# A nanobody against an Asp23/Gls24 family protein

The target is an envelope stress response protein of the Asp23/Gls24 family from Nonomuraea jabiensis, possibly a single domain of it.

Target sequence: MAGLSGGLFGTVATYLPGRRLTGVSVNDRAVEIAIVATMERPLTETADEVRRAVTDLAGERRVNVRIDDIVEGP

Starting nanobody: QVQLVESGGGVVQTGDSLMLSCTVSGHISDDDFLGWFRQTPRKQREFVAAISWDEFITIYGNSVKGRFTVSRDNAKNMVYLRMNSLKPEDTAVYFCAVGNDRNGRLPRAEYVDYWGQGTQVTVSS

All structures and binding effects described here are computed, and none has been measured. Numbering runs sequentially along each chain, not by an antibody scheme.

## The site

On the target, a helix carrying Leu43, Thr44, Ala47 and Arg51 lies beside a strand running from Val63 to Ile67, with loops at Met39 to Pro42 and Asp68 to Ile70. The nanobody's CDR2 pairs with the strand through backbone hydrogen bonds, while CDR3 reaches the start of the helix and the loops. Each design edits the parent, the best nanobody up to that point.

## The CDR2 strand

Phe56Thr replaces a ring that rests against target Arg51 and Arg62, at a position whose backbone pairs with target Val65. The edit boosts predicted affinity and is carried forward. Thr56 keeps the pairing and hydrogen-bonds to Arg51, while binder Asp101 gains a hydrogen bond to target Thr44 and binder Arg108 reaches target Met39. A small hydroxyl side chain probably suits this polar spot better than a ring.

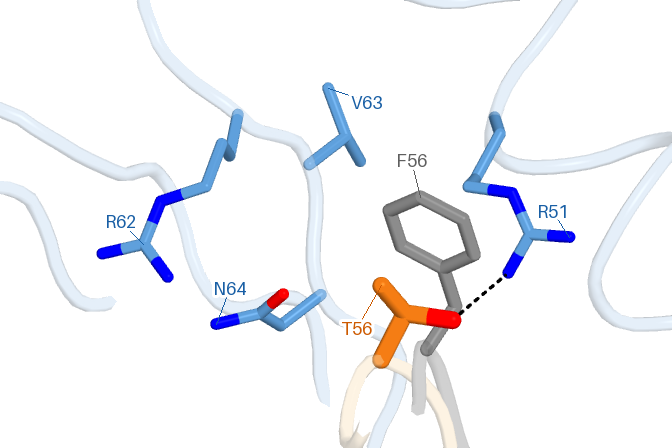
Phe56Thr near target Arg51 and Arg62, with the old side chain gray, the new one orange and target residues blue. These views use one predicted model apiece and draw its polar contacts as dashes; the discussion ignores those that don't recur across predictions.

Ile59Pro changes a residue touching target Leu43, Ile67 and Ile70. The variant shows better modelled binding and becomes the parent. Pro59 retains Leu43 and Ile67, and binder Leu106 now meets Leu43 too. Proline may steady the backbone, but the contacts offer no clear explanation.

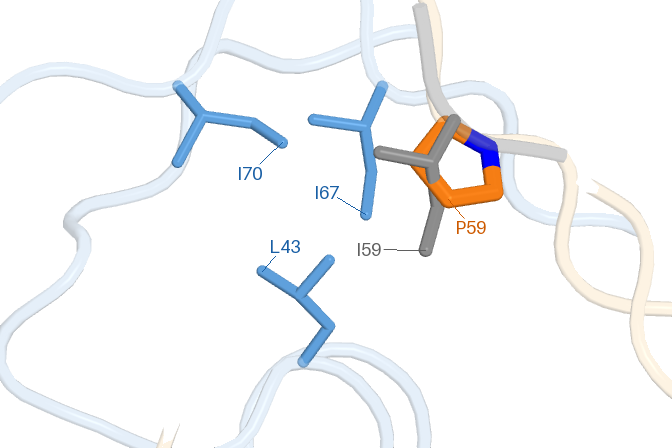
Ile59Pro beside target Leu43, Ile67 and Ile70.

Thr56Ser trims a methyl group from a residue whose only steady contact in this parent's model is the pairing with target Val65. It appears to have essentially no effect on predicted binding, and Thr56 stays. Serine keeps the pairing and hydrogen-bonds to target Arg51, so the methyl seems dispensable here.

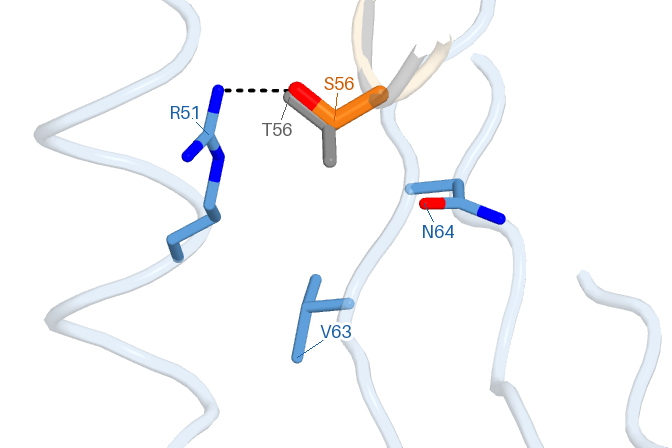
Thr56Ser near target Arg51, Val63 and Asn64.

## The CDR3 loop

Arg108Ser shortens a side chain lying against target Met39. It is expected to weaken the complex and is dropped. Ser108 has no steady contact with the target, presumably lacking arginine's reach.

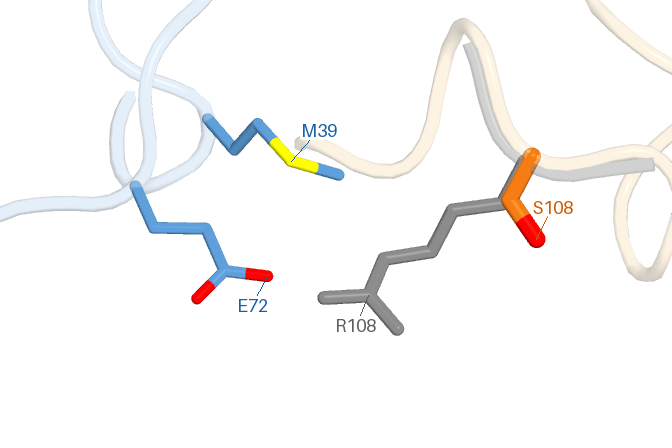
Arg108Ser with target Met39 and Glu72.

Gly99Met and Leu106Tyr come together; Gly99 has no lasting target contact, and Leu106 touches target Leu43. In silico, affinity declines, and the parent stands. Met99 also stays off the target, while Tyr106 sits against target Met39 and Ile70 instead. Binder Phe33 picks up target Thr44, but binder Asp101 loses its hydrogen bond there. That loss may matter, though neither edit can be blamed individually.

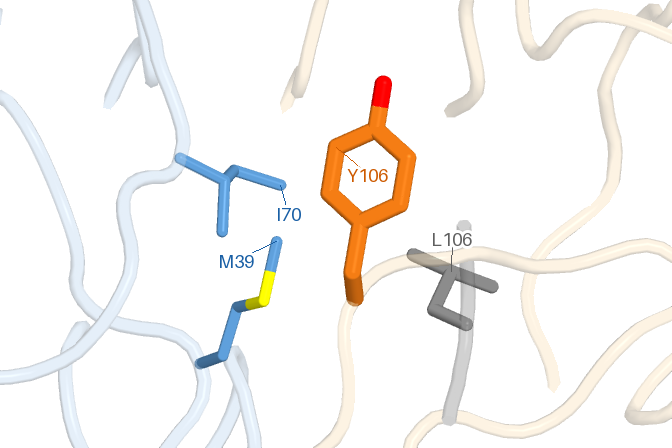
Leu106Tyr near target Met39 and Ile70, with the old binder laid onto the new pose.

Gly99Met is next paired with Gly104Leu, at a glycine that only grazes target Met39, Arg41 and Pro42. The pair raises predicted affinity, and both edits are kept. Met99 still makes no steady contact, but Leu104 forms a backbone hydrogen bond with target Leu43, as binder Asp101 lets go of Pro42 and Leu43. Binder Arg105 bonds to the backbone of target Glu40, and binder Phe33 and Arg102 engage target Thr44. CDR3 seems to settle differently, an effect that cannot be assigned to one edit.

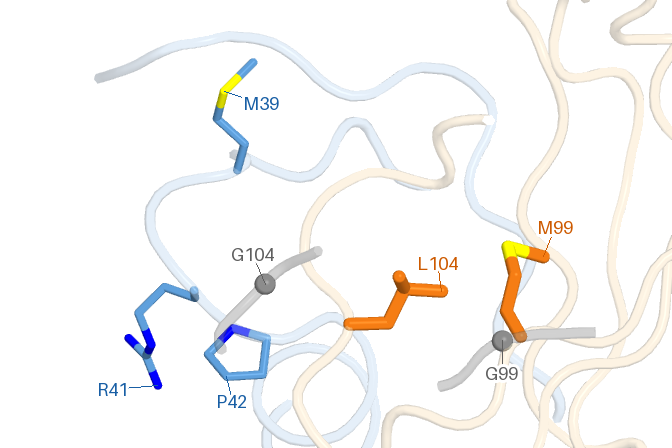
Gly104Leu and Gly99Met, with target Met39, Arg41 and Pro42.

## Along the target's helix and its neighboring loop

Ile57Leu moves the branch point of a side chain touching target Thr44 and Ala47. The variant shows stronger predicted binding and becomes the parent. Leu57 adds target Leu43, Val65 and Ile67, probably filling the hydrophobic groove between helix and strand more fully. Binder Thr56 gains a backbone hydrogen bond to target Arg51, and binder Asp101 replaces Phe33 and Arg102 at target Thr44.

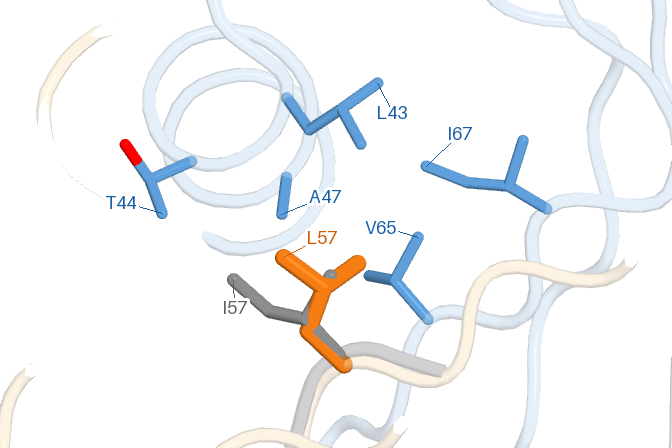
Ile57Leu among target Leu43, Thr44, Ala47, Val65 and Ile67.

Thr56Ser is combined with Pro107Ile. Thr56 hydrogen-bonds to target Arg51 and Val65, and Pro107 rests on target Leu43. The pair appears to impair predicted binding severely and is discarded. The model finds no reliable placement for the nanobody. Since serine was tolerated in an earlier parent, losing proline's hold on the loop shape is the likelier cause, though this is not isolated.

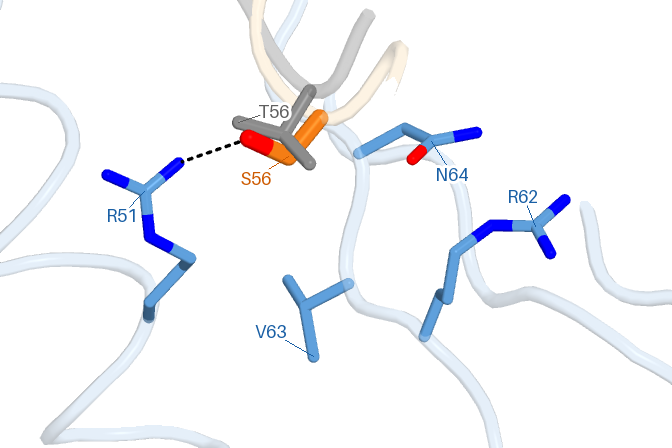
Thr56Ser near target Arg51, Arg62, Val63 and Asn64.

Leu106Tyr, now alone, enlarges a residue that in this parent touches target Met39 and Ile70. It is expected to leave the complex about as stable as before, so the parent stays. Tyrosine meets the same residues, suggesting that either side chain can cover this patch.

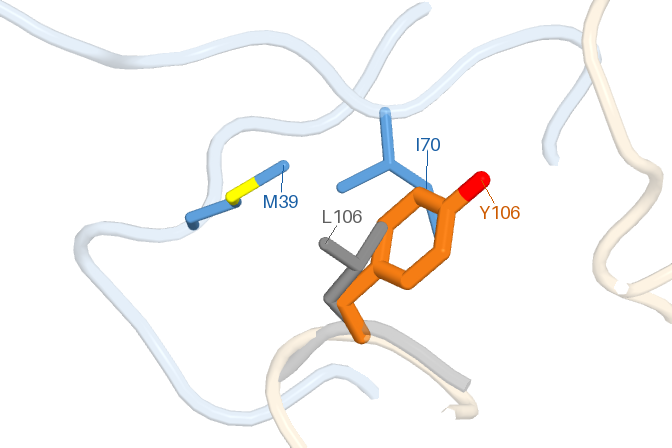
Leu106Tyr beside target Met39 and Ile70.

Thr56Ile swaps the hydroxyl for an ethyl group at the residue bonded to target Arg51 and Val65. Computed affinity falls far below the parent's, and the edit is dropped. No dependable pose emerges. Isoleucine is branched like threonine but bulkier, and its side chain cannot hydrogen-bond to Arg51, which may explain the loss.

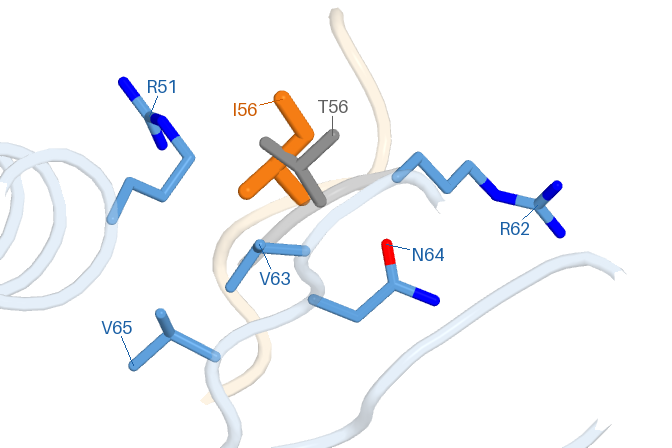
Thr56Ile near target Arg51, Asn64 and Val65.

Leu57Met alters the residue seated among target Leu43, Thr44, Ala47, Val65 and Ile67. It badly compromises predicted affinity and is not kept. The pose is too uncertain to read contacts from. Methionine is also hydrophobic, so the groove may need leucine's particular shape.

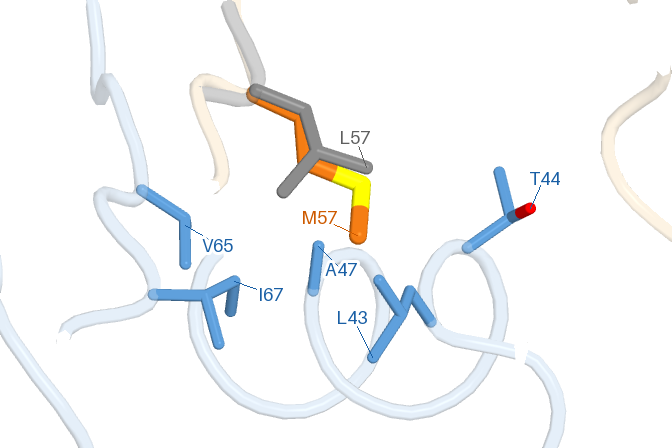
Leu57Met with target Leu43, Thr44, Ala47, Val65 and Ile67.

Thr56Ser next accompanies Arg105Tyr. Thr56 holds target Arg51 and Val65; Arg105 bonds to the backbone of target Met39 and Glu40 and lies along Met39, Arg41 and Pro42. The variant shows much poorer modelled binding and is set aside. Ser56 preserves threonine's bonds, whereas Tyr105 touches target Glu40, Arg41 and Pro42 without hydrogen-bonding. This points to the loss of arginine, without proving it.

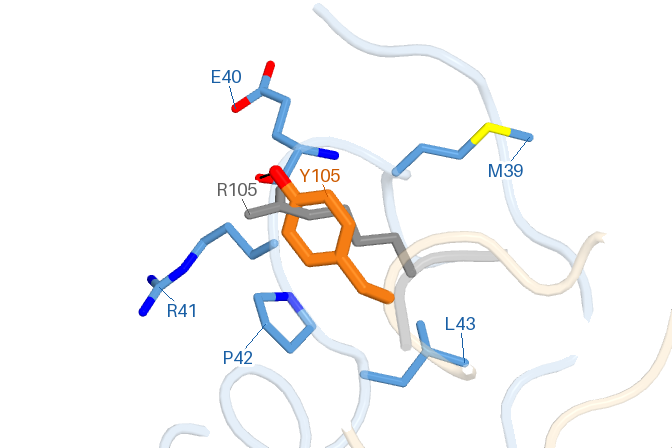
Arg105Tyr along the target stretch from Met39 to Leu43.

Thr56Tyr puts a ring in place of the threonine bonded to target Arg51 and Val65. It appears to impair predicted binding sharply, and Thr56 stays. Tyr56 keeps the Val65 pairing, leans on target Ala47 and Arg51 and hydrogen-bonds to target Asp48, but no longer bonds to Arg51. A hydroxyl apparently helps only when held close to the backbone.

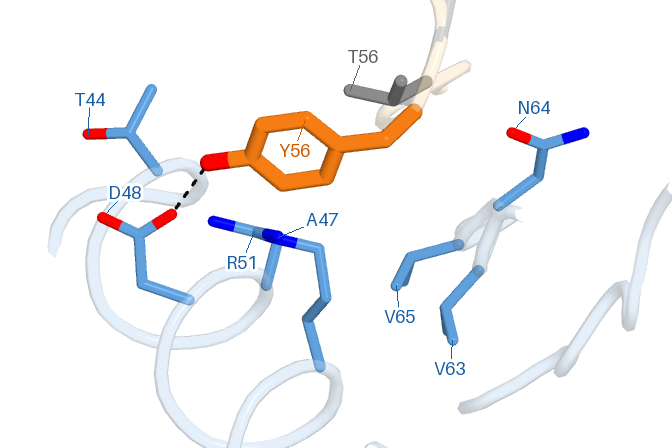
Thr56Tyr near target Ala47, Asp48, Arg51 and Val65.

## The CDR3 tip and the flanks of CDR2

Leu104Tyr and Arg105Lys change the residue paired with target Leu43 and the arginine bonded to the backbone of target Met39 and Glu40. Together they are expected to weaken the complex, and neither is kept. Tyr104 trades its backbone bond for packing against target Met39, Glu40 and Arg41, and Lys105 has no steady contact. Binder Pro59 loses target Ile67 and binder Pro107 loses Leu43, though binder Phe33 gains target Thr44. Positive charge alone seems insufficient at 105, but the tyrosine may also displace the loop.

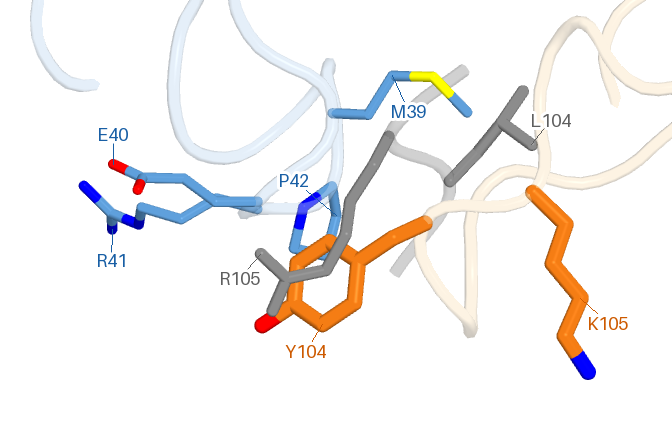
Arg105Lys and Leu104Tyr near target Met39 to Pro42, with the old binder laid onto the new pose.

Glu55Gly removes a side chain that just brushes target Asn64. In silico, affinity is on par with the parent, which is retained. Glycine is equally peripheral, so this position probably contributes little.

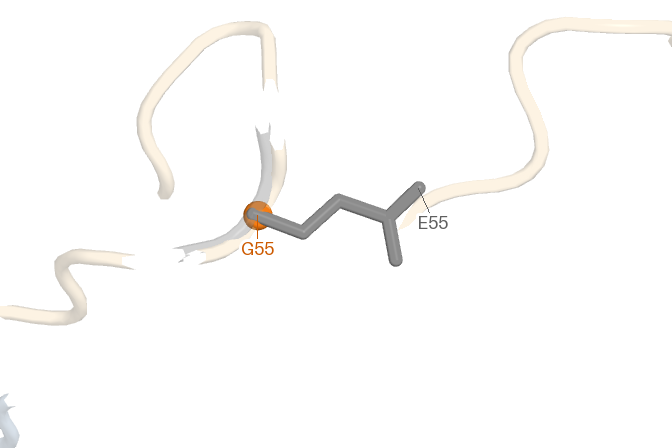
Glu55Gly, with no target residue close enough to be drawn.

Pro59Ile, Asp101Asn and Leu106Tyr arrive together. Pro59 touches target Leu43 and Ile67, Asp101 touches target Thr44, and Leu106 touches target Met39 and Ile70. The combination boosts predicted affinity and becomes the parent. Ile59 keeps only Ile67, Asn101 and Tyr106 retain their predecessors' partners, and binder Leu57 loses Leu43, so the contacts do not explain the gain. Tyr106 alone was neutral and proline earlier outperformed Ile59, so removing the charge at 101 is a plausible but untested cause.

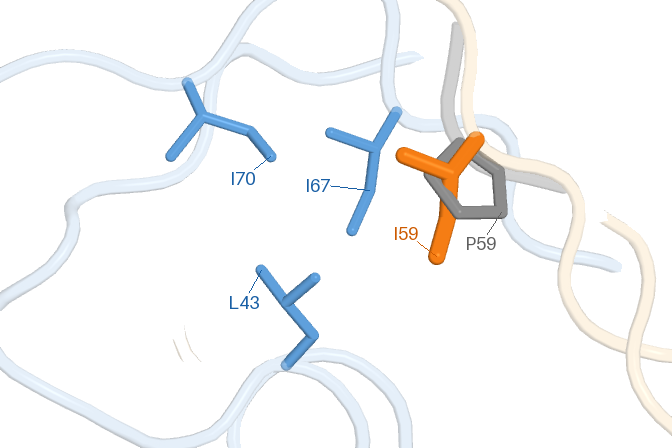
Pro59Ile beside target Leu43, Ile67 and Ile70.

Arg105Pro replaces the arginine that lies along target Met39 to Pro42 and bonds to that loop's backbone. The variant shows far poorer predicted binding and is dropped. Pro105 touches only Met39. Binder Asn62, Asn101 and Pro107 lose target Asp69, Thr44 and Leu43 respectively, while binder Phe33 and Arg102 gain Thr44 and Ile59 gains Leu43. Proline cannot donate arginine's hydrogen bonds and may also bend the loop.

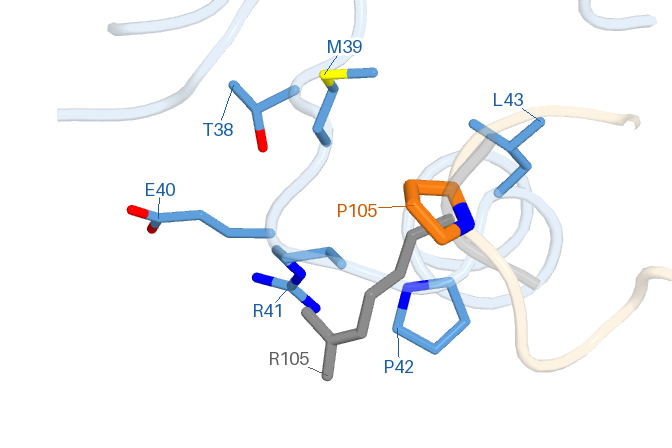
Arg105Pro along the target stretch from Thr38 to Leu43.

Leu57Val, Leu104Ser and Arg105Tyr alter the groove residue, the backbone partner of target Leu43 and the arginine on the target's Met39 loop. They appear to impair predicted binding heavily, and the parent stands. Val57 keeps only target Ala47, losing Thr44, Val65 and Ile67. Ser104 preserves the backbone bond, and Tyr105 covers the loop without hydrogen bonds. Binder Thr56 loses its backbone bond to target Arg51, although binder Phe33 and Ile59 add contacts. An underfilled groove and the missing arginine may both contribute.

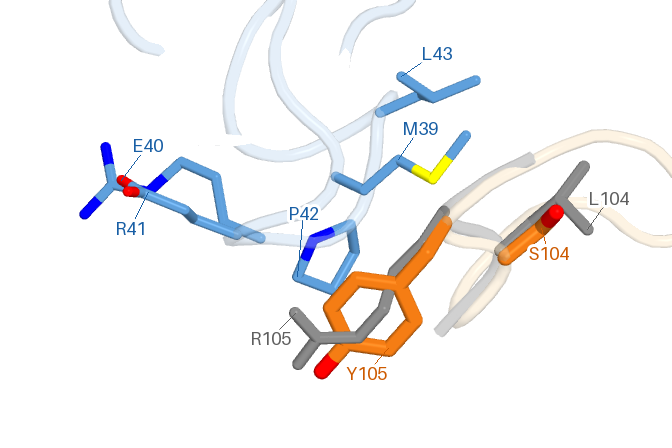
Arg105Tyr and Leu104Ser near target Met39 to Leu43.

## What the target wants

The best design carries Phe56Thr, Ile57Leu, Gly99Met, Asp101Asn, Gly104Leu and Leu106Tyr, with Ile59 restored. It is predicted to bind far better than the start, with a confidently modelled interface.

Best nanobody: QVQLVESGGGVVQTGDSLMLSCTVSGHISDDDFLGWFRQTPRKQREFVAAISWDETLTIYGNSVKGRFTVSRDNAKNMVYLRMNSLKPEDTAVYFCAVMNNRNLRYPRAEYVDYWGQGTQVTVSS

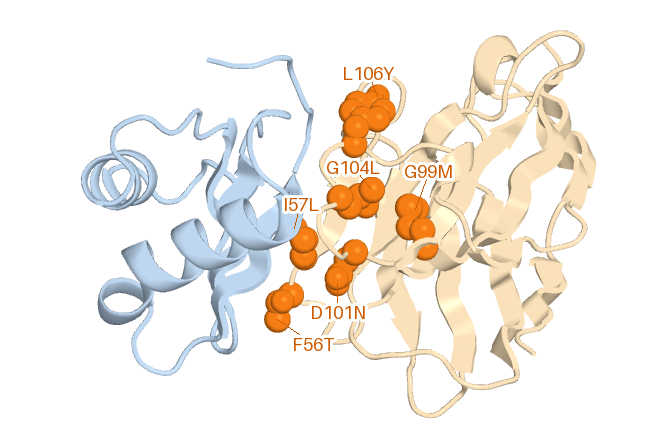
The whole complex, target pale blue and binder pale orange, with side chains that differ from the start as orange spheres.

The predictions favor a CDR2 that pairs with the target strand at Val65 and Ile67 through the backbones of binder Thr56, Thr58 and Tyr60. They favor a small hydroxyl side chain at binder position 56, facing target Arg51, and leucine at 57 to fill the groove between helix and strand. Position 59 accommodates proline or isoleucine against target Ile67, depending on context.

In CDR3, they favor a backbone bond from Leu104 to target Leu43, and Arg105 hydrogen-bonded to the backbone of target Met39 and Glu40. Leucine or tyrosine at 106 covers target Met39 and Ile70, with Pro107 on target Leu43 and Asn101 on target Thr44.

The predictions argue against bulky or nonpolar side chains at 56, methionine at 57, serine at 108 and replacing Arg105. Valine at 57, tyrosine at 104 and isoleucine at 107 are also suspect, though each was tried only alongside other edits.